Designing a minibinder against an enoyl-ACP reductase-like protein from Actinomycetes

Target sequence: MRERRFGRIVHNDSEVADRPPPGRSAYGAAKNAQIGLTRAWARELAPFGITVNTVAPGFIPVERHDGVPEATRESYRSTVPAGHLGAPADVAHAVSFFASPRSGFLTGQRLLVDGGRARHV

Starting binder: GDDDDTIVLILEVRDGVLNVYAPLFDEDNEVRYNLLAEIGADGRFVFSDPPYPGLPSTPATPEQIERDRRFLRENPRLRRLLRERARLLQ

Predicted starting complex, target first:
Amino acid sequence: MRERRFGRIVHNDSEVADRPPPGRSAYGAAKNAQIGLTRAWARELAPFGITVNTVAPGFIPVERHDGVPEATRESYRSTVPAGHLGAPADVAHAVSFFASPRSGFLTGQRLLVDGGRARHV
Amino acid sequence: GDDDDTIVLILEVRDGVLNVYAPLFDEDNEVRYNLLAEIGADGRFVFSDPPYPGLPSTPATPEQIERDRRFLRENPRLRRLLRERARLLQ
């Protein structure tokens, strides 16, 4: 008898580069709250066969970011160990990984998609 | 099939609004996103179908949209959790 699956929830916790980052304390509080919600949701929903995970991309340029100055893009790129900015396909791949029917034992997780930029995971 | 009963929801914040998408996975491992609902920081749900800017989208059939919207309407636990997430937008 196969087990019925009920769902996959994936938070796309992208940082929008076209607005200033919040101050250090406000950013940390919001980030910590989302991490806590992902874990709490994962525990609450696991008995129903629902996983809850987060994909946390770095700066991913899209069309609405076309006005971002080249110096700002280069400054960000210079901090990425992979040597280039990410693309929407990189995020979509990570989302597909968590959304897969094969990912049913992966829950409460946070996956950085940032080319190695963050040093504290 | 067994996997046809799985509901997949993608959550993303854009412009101060929590967006809820249903993905459509195709044979080429591409993901297309269909907007099901927007939730403001006040917890108000708005069900709509505008395309998601900045990612590929394929319009779902009217039947698919209504099934996914009905799932959200008929799941008070999920709606409570989505409101909790949206309140972090303040």

Every structure and outcome described here is a computed prediction, not a measurement.

1. What does p.Arg80Lys do in the binder's second helix? Result: The prediction is essentially unchanged, so the starting design remains the baseline. Arg80 forms a salt bridge with target Glu44, whereas lysine finds no lasting partner. Binder Arg77 also pairs with Glu44, which may cushion the loss.

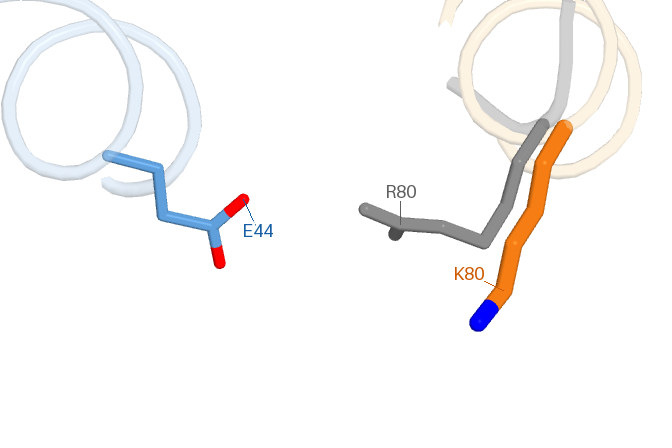
The p.Arg80Lys swap near target Glu44, with the old side chain gray, the new one orange and target residues blue. These views use one predicted model apiece and draw its polar contacts as dashes; only those that persist from model to model count as bonds in the text.

2. How does p.Thr6Gln/p.Leu11Trp fare, changing the binder's opening loop and first strand? Result: It comes out behind in the prediction. Gln6 gains packing against target Phe6 and a hydrogen bond to the target's Ala99 backbone. Trp11, like leucine, rests against target Ile9, His11 and Trp41. These contacts do not explain the setback, though tryptophan may be too bulky.

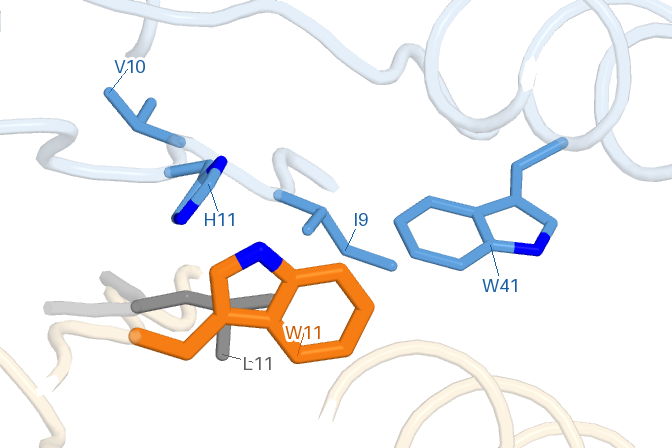
The p.Leu11Trp swap beside target Ile9, Val10, His11 and Trp41.

3. What about p.Leu11Phe/p.Arg14His/p.Arg85His, in the first strand and second helix? Result: The modelled interaction gets much weaker, and the binder cannot be placed reliably. In the baseline, Leu11 and Arg85 both lie against target His11 and Trp41, while Arg14 sits near the like-charged target Arg64. No single swap can be blamed.

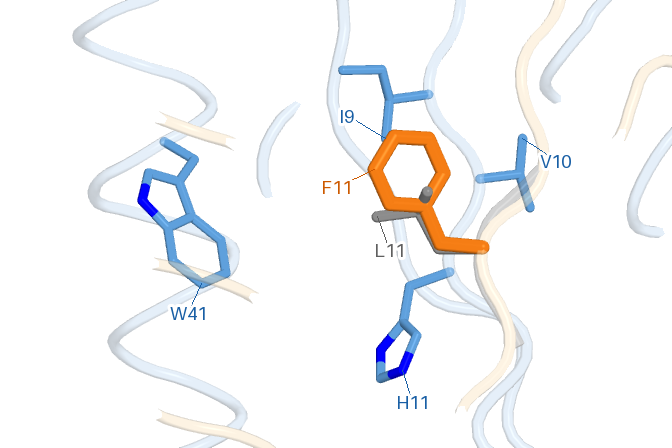
The p.Leu11Phe swap with target Ile9, Val10, His11 and Trp41.

4. What happens with p.Val8Asp in the first strand? Result: The variant is predicted to bind far more weakly, with no dependable binding arrangement. Binder Val8 nestles against target Arg8 and Ala99. Burying a charge there probably costs more than the nearby arginine can repay.

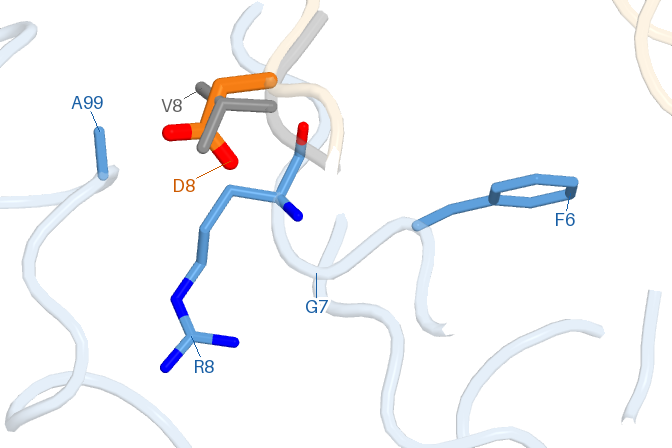
The p.Val8Asp swap with target Phe6, Gly7, Arg8 and Ala99.

5. How does p.Leu81Ala affect the second helix? Result: It falls behind in the prediction. Leucine reaches target Trp41 and Leu45; alanine reaches only Trp41, and the binder shifts. This hydrophobic patch seems to need a larger side chain.

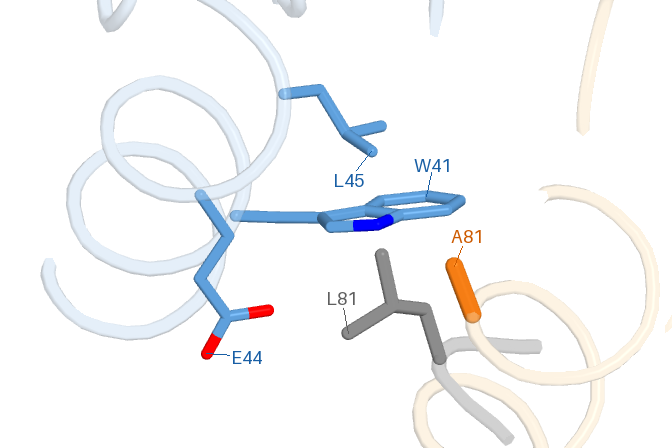
The p.Leu81Ala swap facing target Trp41, Glu44 and Leu45.

6. What does p.Leu11Ile do in the first strand? Result: Predicted binding tightens, and this variant becomes the baseline. Ile11 keeps leucine's packing and its backbone hydrogen bonds to target Val10 and Asn12, while binder Phe25 and Val31 gain contact with target Val95 and Ala92, respectively. Isoleucine may help by favoring strand geometry while staying hydrophobic.

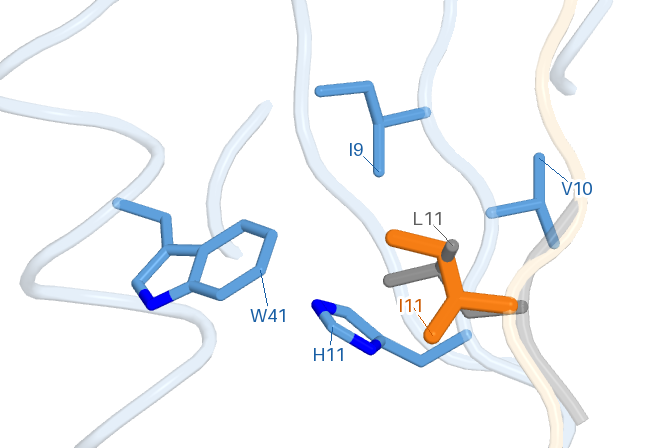
The p.Leu11Ile swap beside target Ile9, Val10, His11 and Trp41.

7. How does p.Ile7Val/p.Ile10Val fare in the same strand? Result: It comes out ahead in the prediction, and both swaps join the baseline. Binder Val7 keeps the backbone bonds to target Phe6 and Arg8 but loses contact with Arg4, and binder Val10 only grazes the target. Binder Phe71 now meets target Arg5. Smaller side chains may let the binder settle better, but neither swap is tested alone.

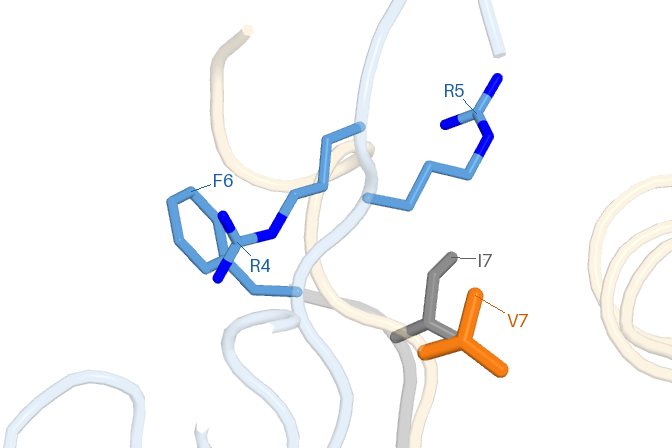
The p.Ile7Val swap near target Arg4, Arg5 and Phe6.

8. What follows from p.Thr58Pro/p.Glu74Asp/p.Arg85Tyr, spread over a loop and both helices? Result: The modelled interaction holds level, and the baseline stands. Binder positions 58 and 74 have no stable target contact before or after. Tyr85 covers target Gln34, Leu37 and Trp41 as arginine does, suggesting that a ring can supply similar packing.

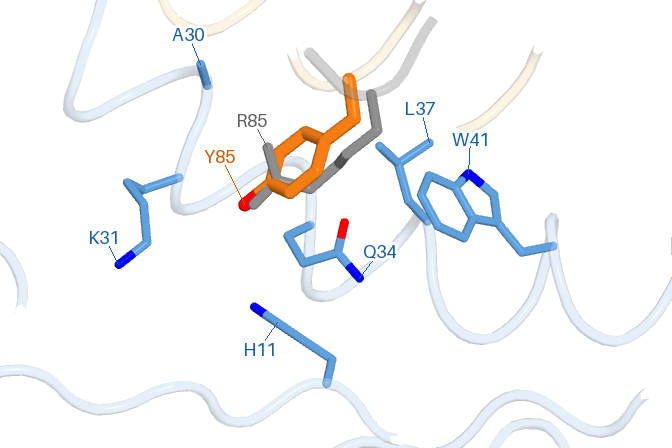
The p.Arg85Tyr swap with target His11, Ala30, Lys31, Gln34, Leu37 and Trp41.

9. What about p.Thr6Pro/p.Asn75Asp, both in binder loops? Result: Weaker binding is predicted. Pro6 extends threonine's contact with target Phe6 to Gly7, Arg8 and Pro101. Asp75 loses asparagine's faint touch on target Ile50, and binder Arg77 loses its salt bridge to target Glu44. The new negative charge might be drawing Arg77 away.

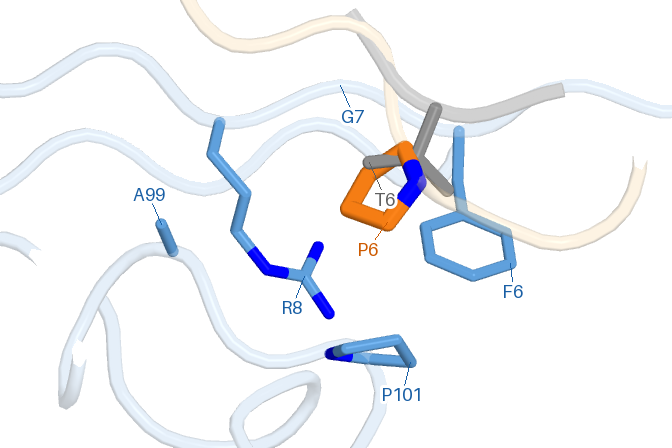
The p.Thr6Pro swap beside target Phe6, Gly7, Arg8, Ala99 and Pro101.

10. How does p.Ile11Thr/p.Leu78Phe fare, in the first strand and second helix? Result: The modelled interaction weakens. Thr11 keeps the backbone bonds and hydrogen-bonds to target His11, but gives up packing on target Ile9, His11 and Trp41. Phe78 extends leucine's contact with target Ile9 to Leu45 and Ile50. Lost hydrophobic cover at binder position 11 is plausibly the cost, though crowding by Phe78 is also possible.

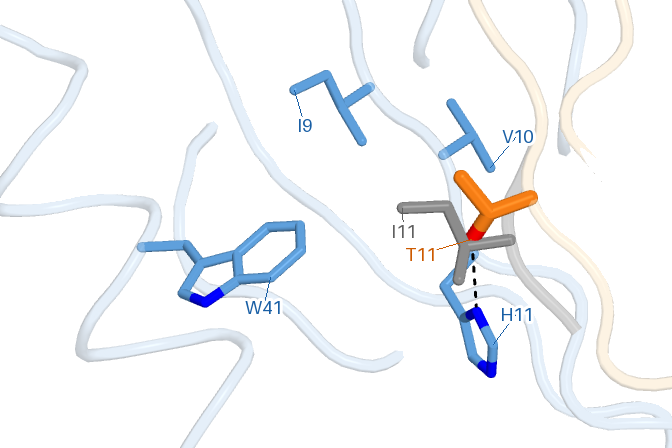
The p.Ile11Thr swap beside target Ile9, Val10, His11 and Trp41.

11. What does p.Glu74Asp do alone in the first helix? Result: The prediction hardly moves, and the swap is not kept. The side chain shortens but keeps its charge, and neither version engages the target.

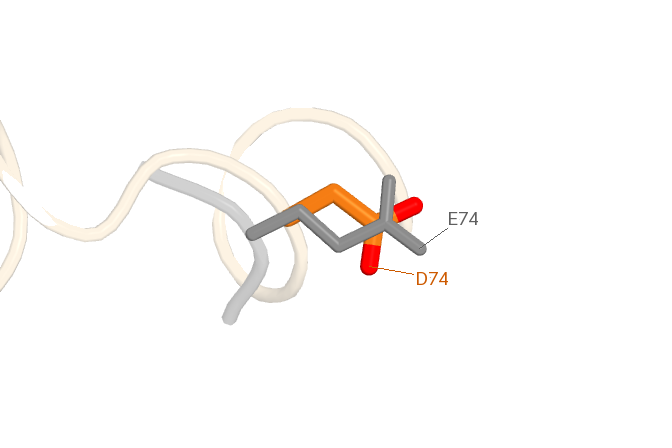
The p.Glu74Asp swap, with no target residue close enough to draw.

12. What happens with p.Arg67Thr/p.Glu74Tyr/p.Arg85Ser across the two helices? Result: The variant comes out behind in the prediction. Thr67 merely brushes target Arg5, and Tyr74 makes no lasting contact. Ser85 keeps target Trp41 but loses Gln34 and Leu37, which binder Leu89 picks up. Serine may be too short here, though the other swaps could contribute.

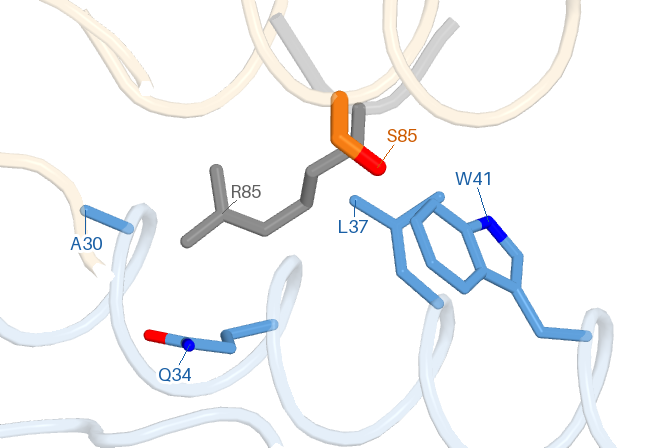
The p.Arg85Ser swap with target Ala30, Gln34, Leu37 and Trp41.

13. How does p.Thr6Pro/p.Glu63Ala/p.Leu81Ile fare, in the opening loop and both helices? Result: It is predicted to bind more tightly, and all three swaps enter the baseline. Pro6 again spreads over target Phe6, Gly7, Arg8 and Pro101, perhaps also stiffening its loop. Position 63 stays off the interface. Ile81 holds target Trp41 and Leu45 but drops leucine's contact with Glu44, and binder Ile11 loses target Ile9 and Trp41. The credit cannot be divided among the swaps.

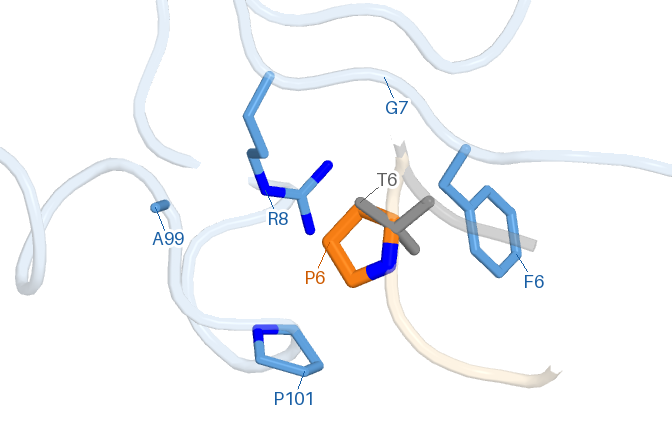
The p.Thr6Pro swap with target Phe6, Gly7, Arg8, Ala99 and Pro101.

14. What about p.Glu74Asp/p.Asn75Asp/p.Ile81Leu, in the helices and the loop between them? Result: The modelled interaction gets weaker. Leu81 regains target Glu44, neither aspartate holds a target contact, and binder Arg77 again loses its salt bridge to Glu44. Since p.Glu74Asp is neutral alone in variant 11, suspicion falls on the other two swaps.

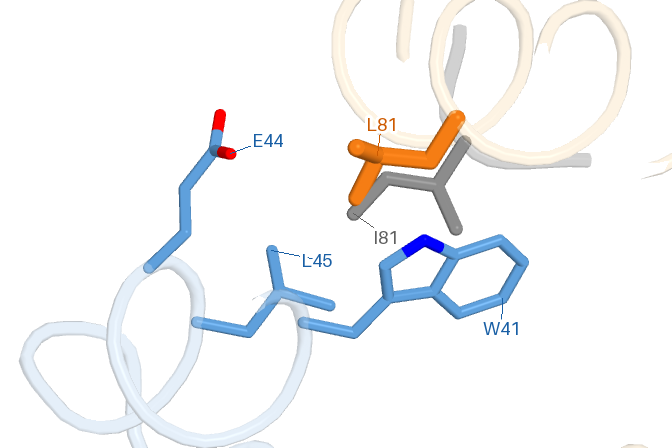
The p.Ile81Leu swap facing target Trp41, Glu44 and Leu45.

15. What does p.Asn75Asp/p.Ile81Leu/p.Arg85Tyr do to that loop and the second helix? Result: It trails the baseline in the prediction. Tyr85 keeps arginine's hydrogen bond to target His11 and adds packing on Gln34 and Leu37, but cannot form its salt bridge with Glu15. Binder Asp75 and Leu81 behave as in variant 14, and the bridge from binder Arg77 disappears again, pointing to a shared cause.

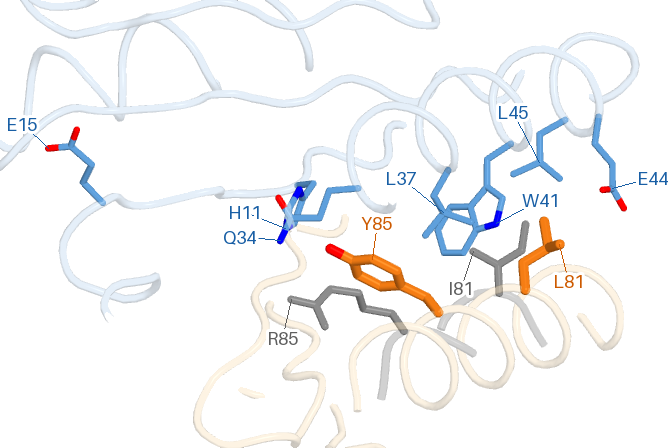
The p.Arg85Tyr and p.Ile81Leu swaps with target His11, Glu15, Gln34, Leu37, Trp41, Glu44 and Leu45.

16. How does p.Phe45Ile/p.Asp49Pro/p.Asn75Asp fare, in the fourth strand and two loops? Result: Predicted binding weakens. Binder positions 45 and 49 make no stable target contact, and position 75 trades a faint touch on target Ile50 for one on Met1. Binder Arg77 keeps its salt bridge this time, so breaking it cannot account for every setback involving Asp75. Effects on the binder's own fold are possible.

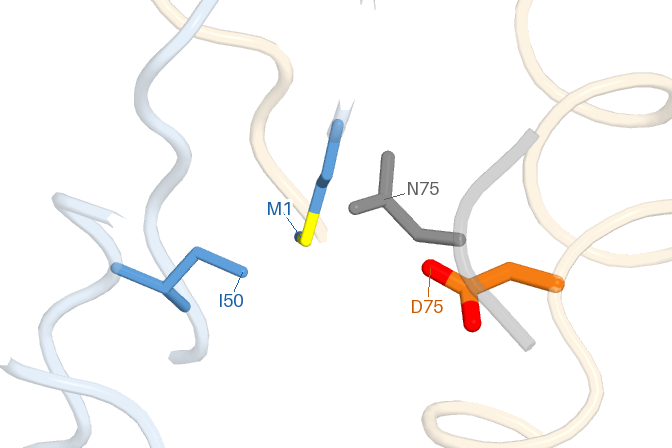
The p.Asn75Asp swap near target Met1 and Ile50.

17. What does the first-helix swap p.Glu74Asp do on the current baseline? Result: The modelled interaction stays about the same, and so the baseline is kept. Both acidic side chains again lack a steady target partner.

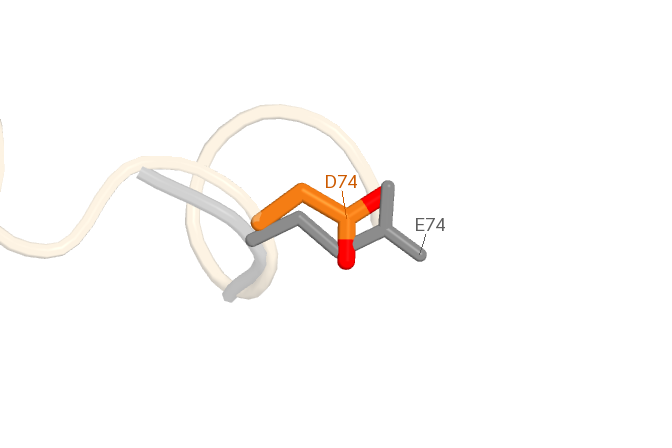
The p.Glu74Asp swap, with no target residue within drawing range.

18. What about p.Asn34Ala/p.Arg85Tyr, in the third strand and second helix? Result: It draws level in the prediction and is not adopted. Binder position 34 stays off the interface. Tyr85 hydrogen-bonds to target His11 and Gln34 and packs on Trp41, which may offset the lost salt bridge to Glu15.

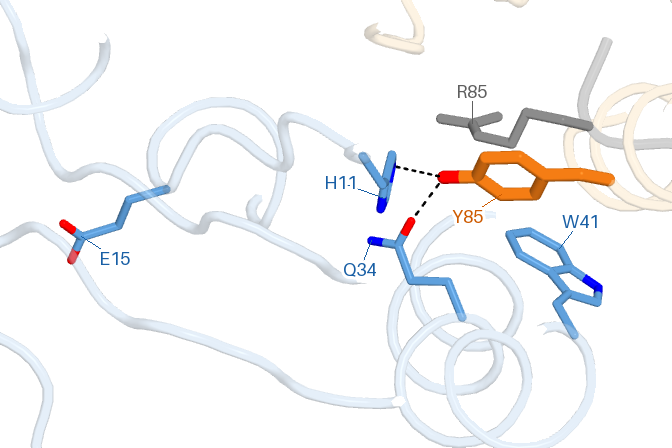
The p.Arg85Tyr swap with target His11, Glu15, Gln34 and Trp41.

The best design is variant 13, which carries p.Thr6Pro/p.Ile7Val/p.Ile10Val/p.Leu11Ile/p.Glu63Ala/p.Leu81Ile and is predicted to bind far more tightly than the starting binder.

Final binder: GDDDDPVVLVIEVRDGVLNVYAPLFDEDNEVRYNLLAEIGADGRFVFSDPPYPGLPSTPATPAQIERDRRFLRENPRLRRILRERARLLQ

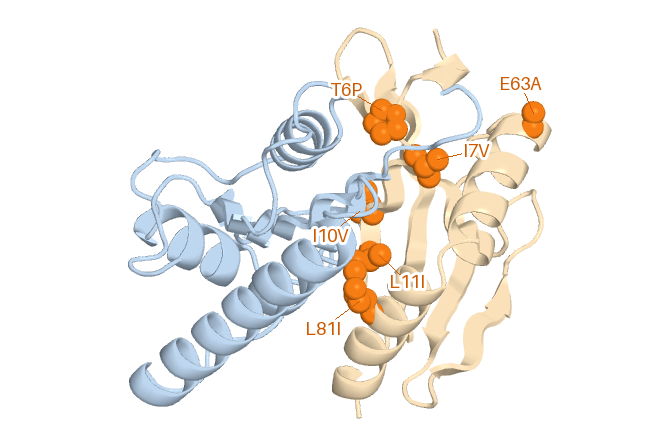
The final complex, with the target pale blue, the binder pale orange and side chains that differ from the start as orange spheres.

What does this target want from a binder? The predictions favor a strand whose positions 7, 9 and 11 pair through the backbone with target Phe6, Arg8, Val10 and Asn12. Its side chains are best compact and hydrophobic: valine at 8, isoleucine at 11 and, taken together, valines at 7 and 10. Proline at binder position 6 fits against target Phe6 and Pro101, although its own contribution is never isolated.

Alongside the strand, the predictions favor a helix covering target Trp41 and Leu45, with a sizeable aliphatic residue such as isoleucine at binder position 81 and arginine or tyrosine at 85. Binder Arg77 pairs with target Glu44, while position 80 tolerates lysine and position 74 takes either acid.

Avoid aspartate at binder position 8 and alanine at 81, each unfavorable alone in the predictions. Be wary of aromatics or threonine at 11, serine or histidine at 85, and aspartate at 75: every variant carrying one comes out behind, though always in company with other swaps.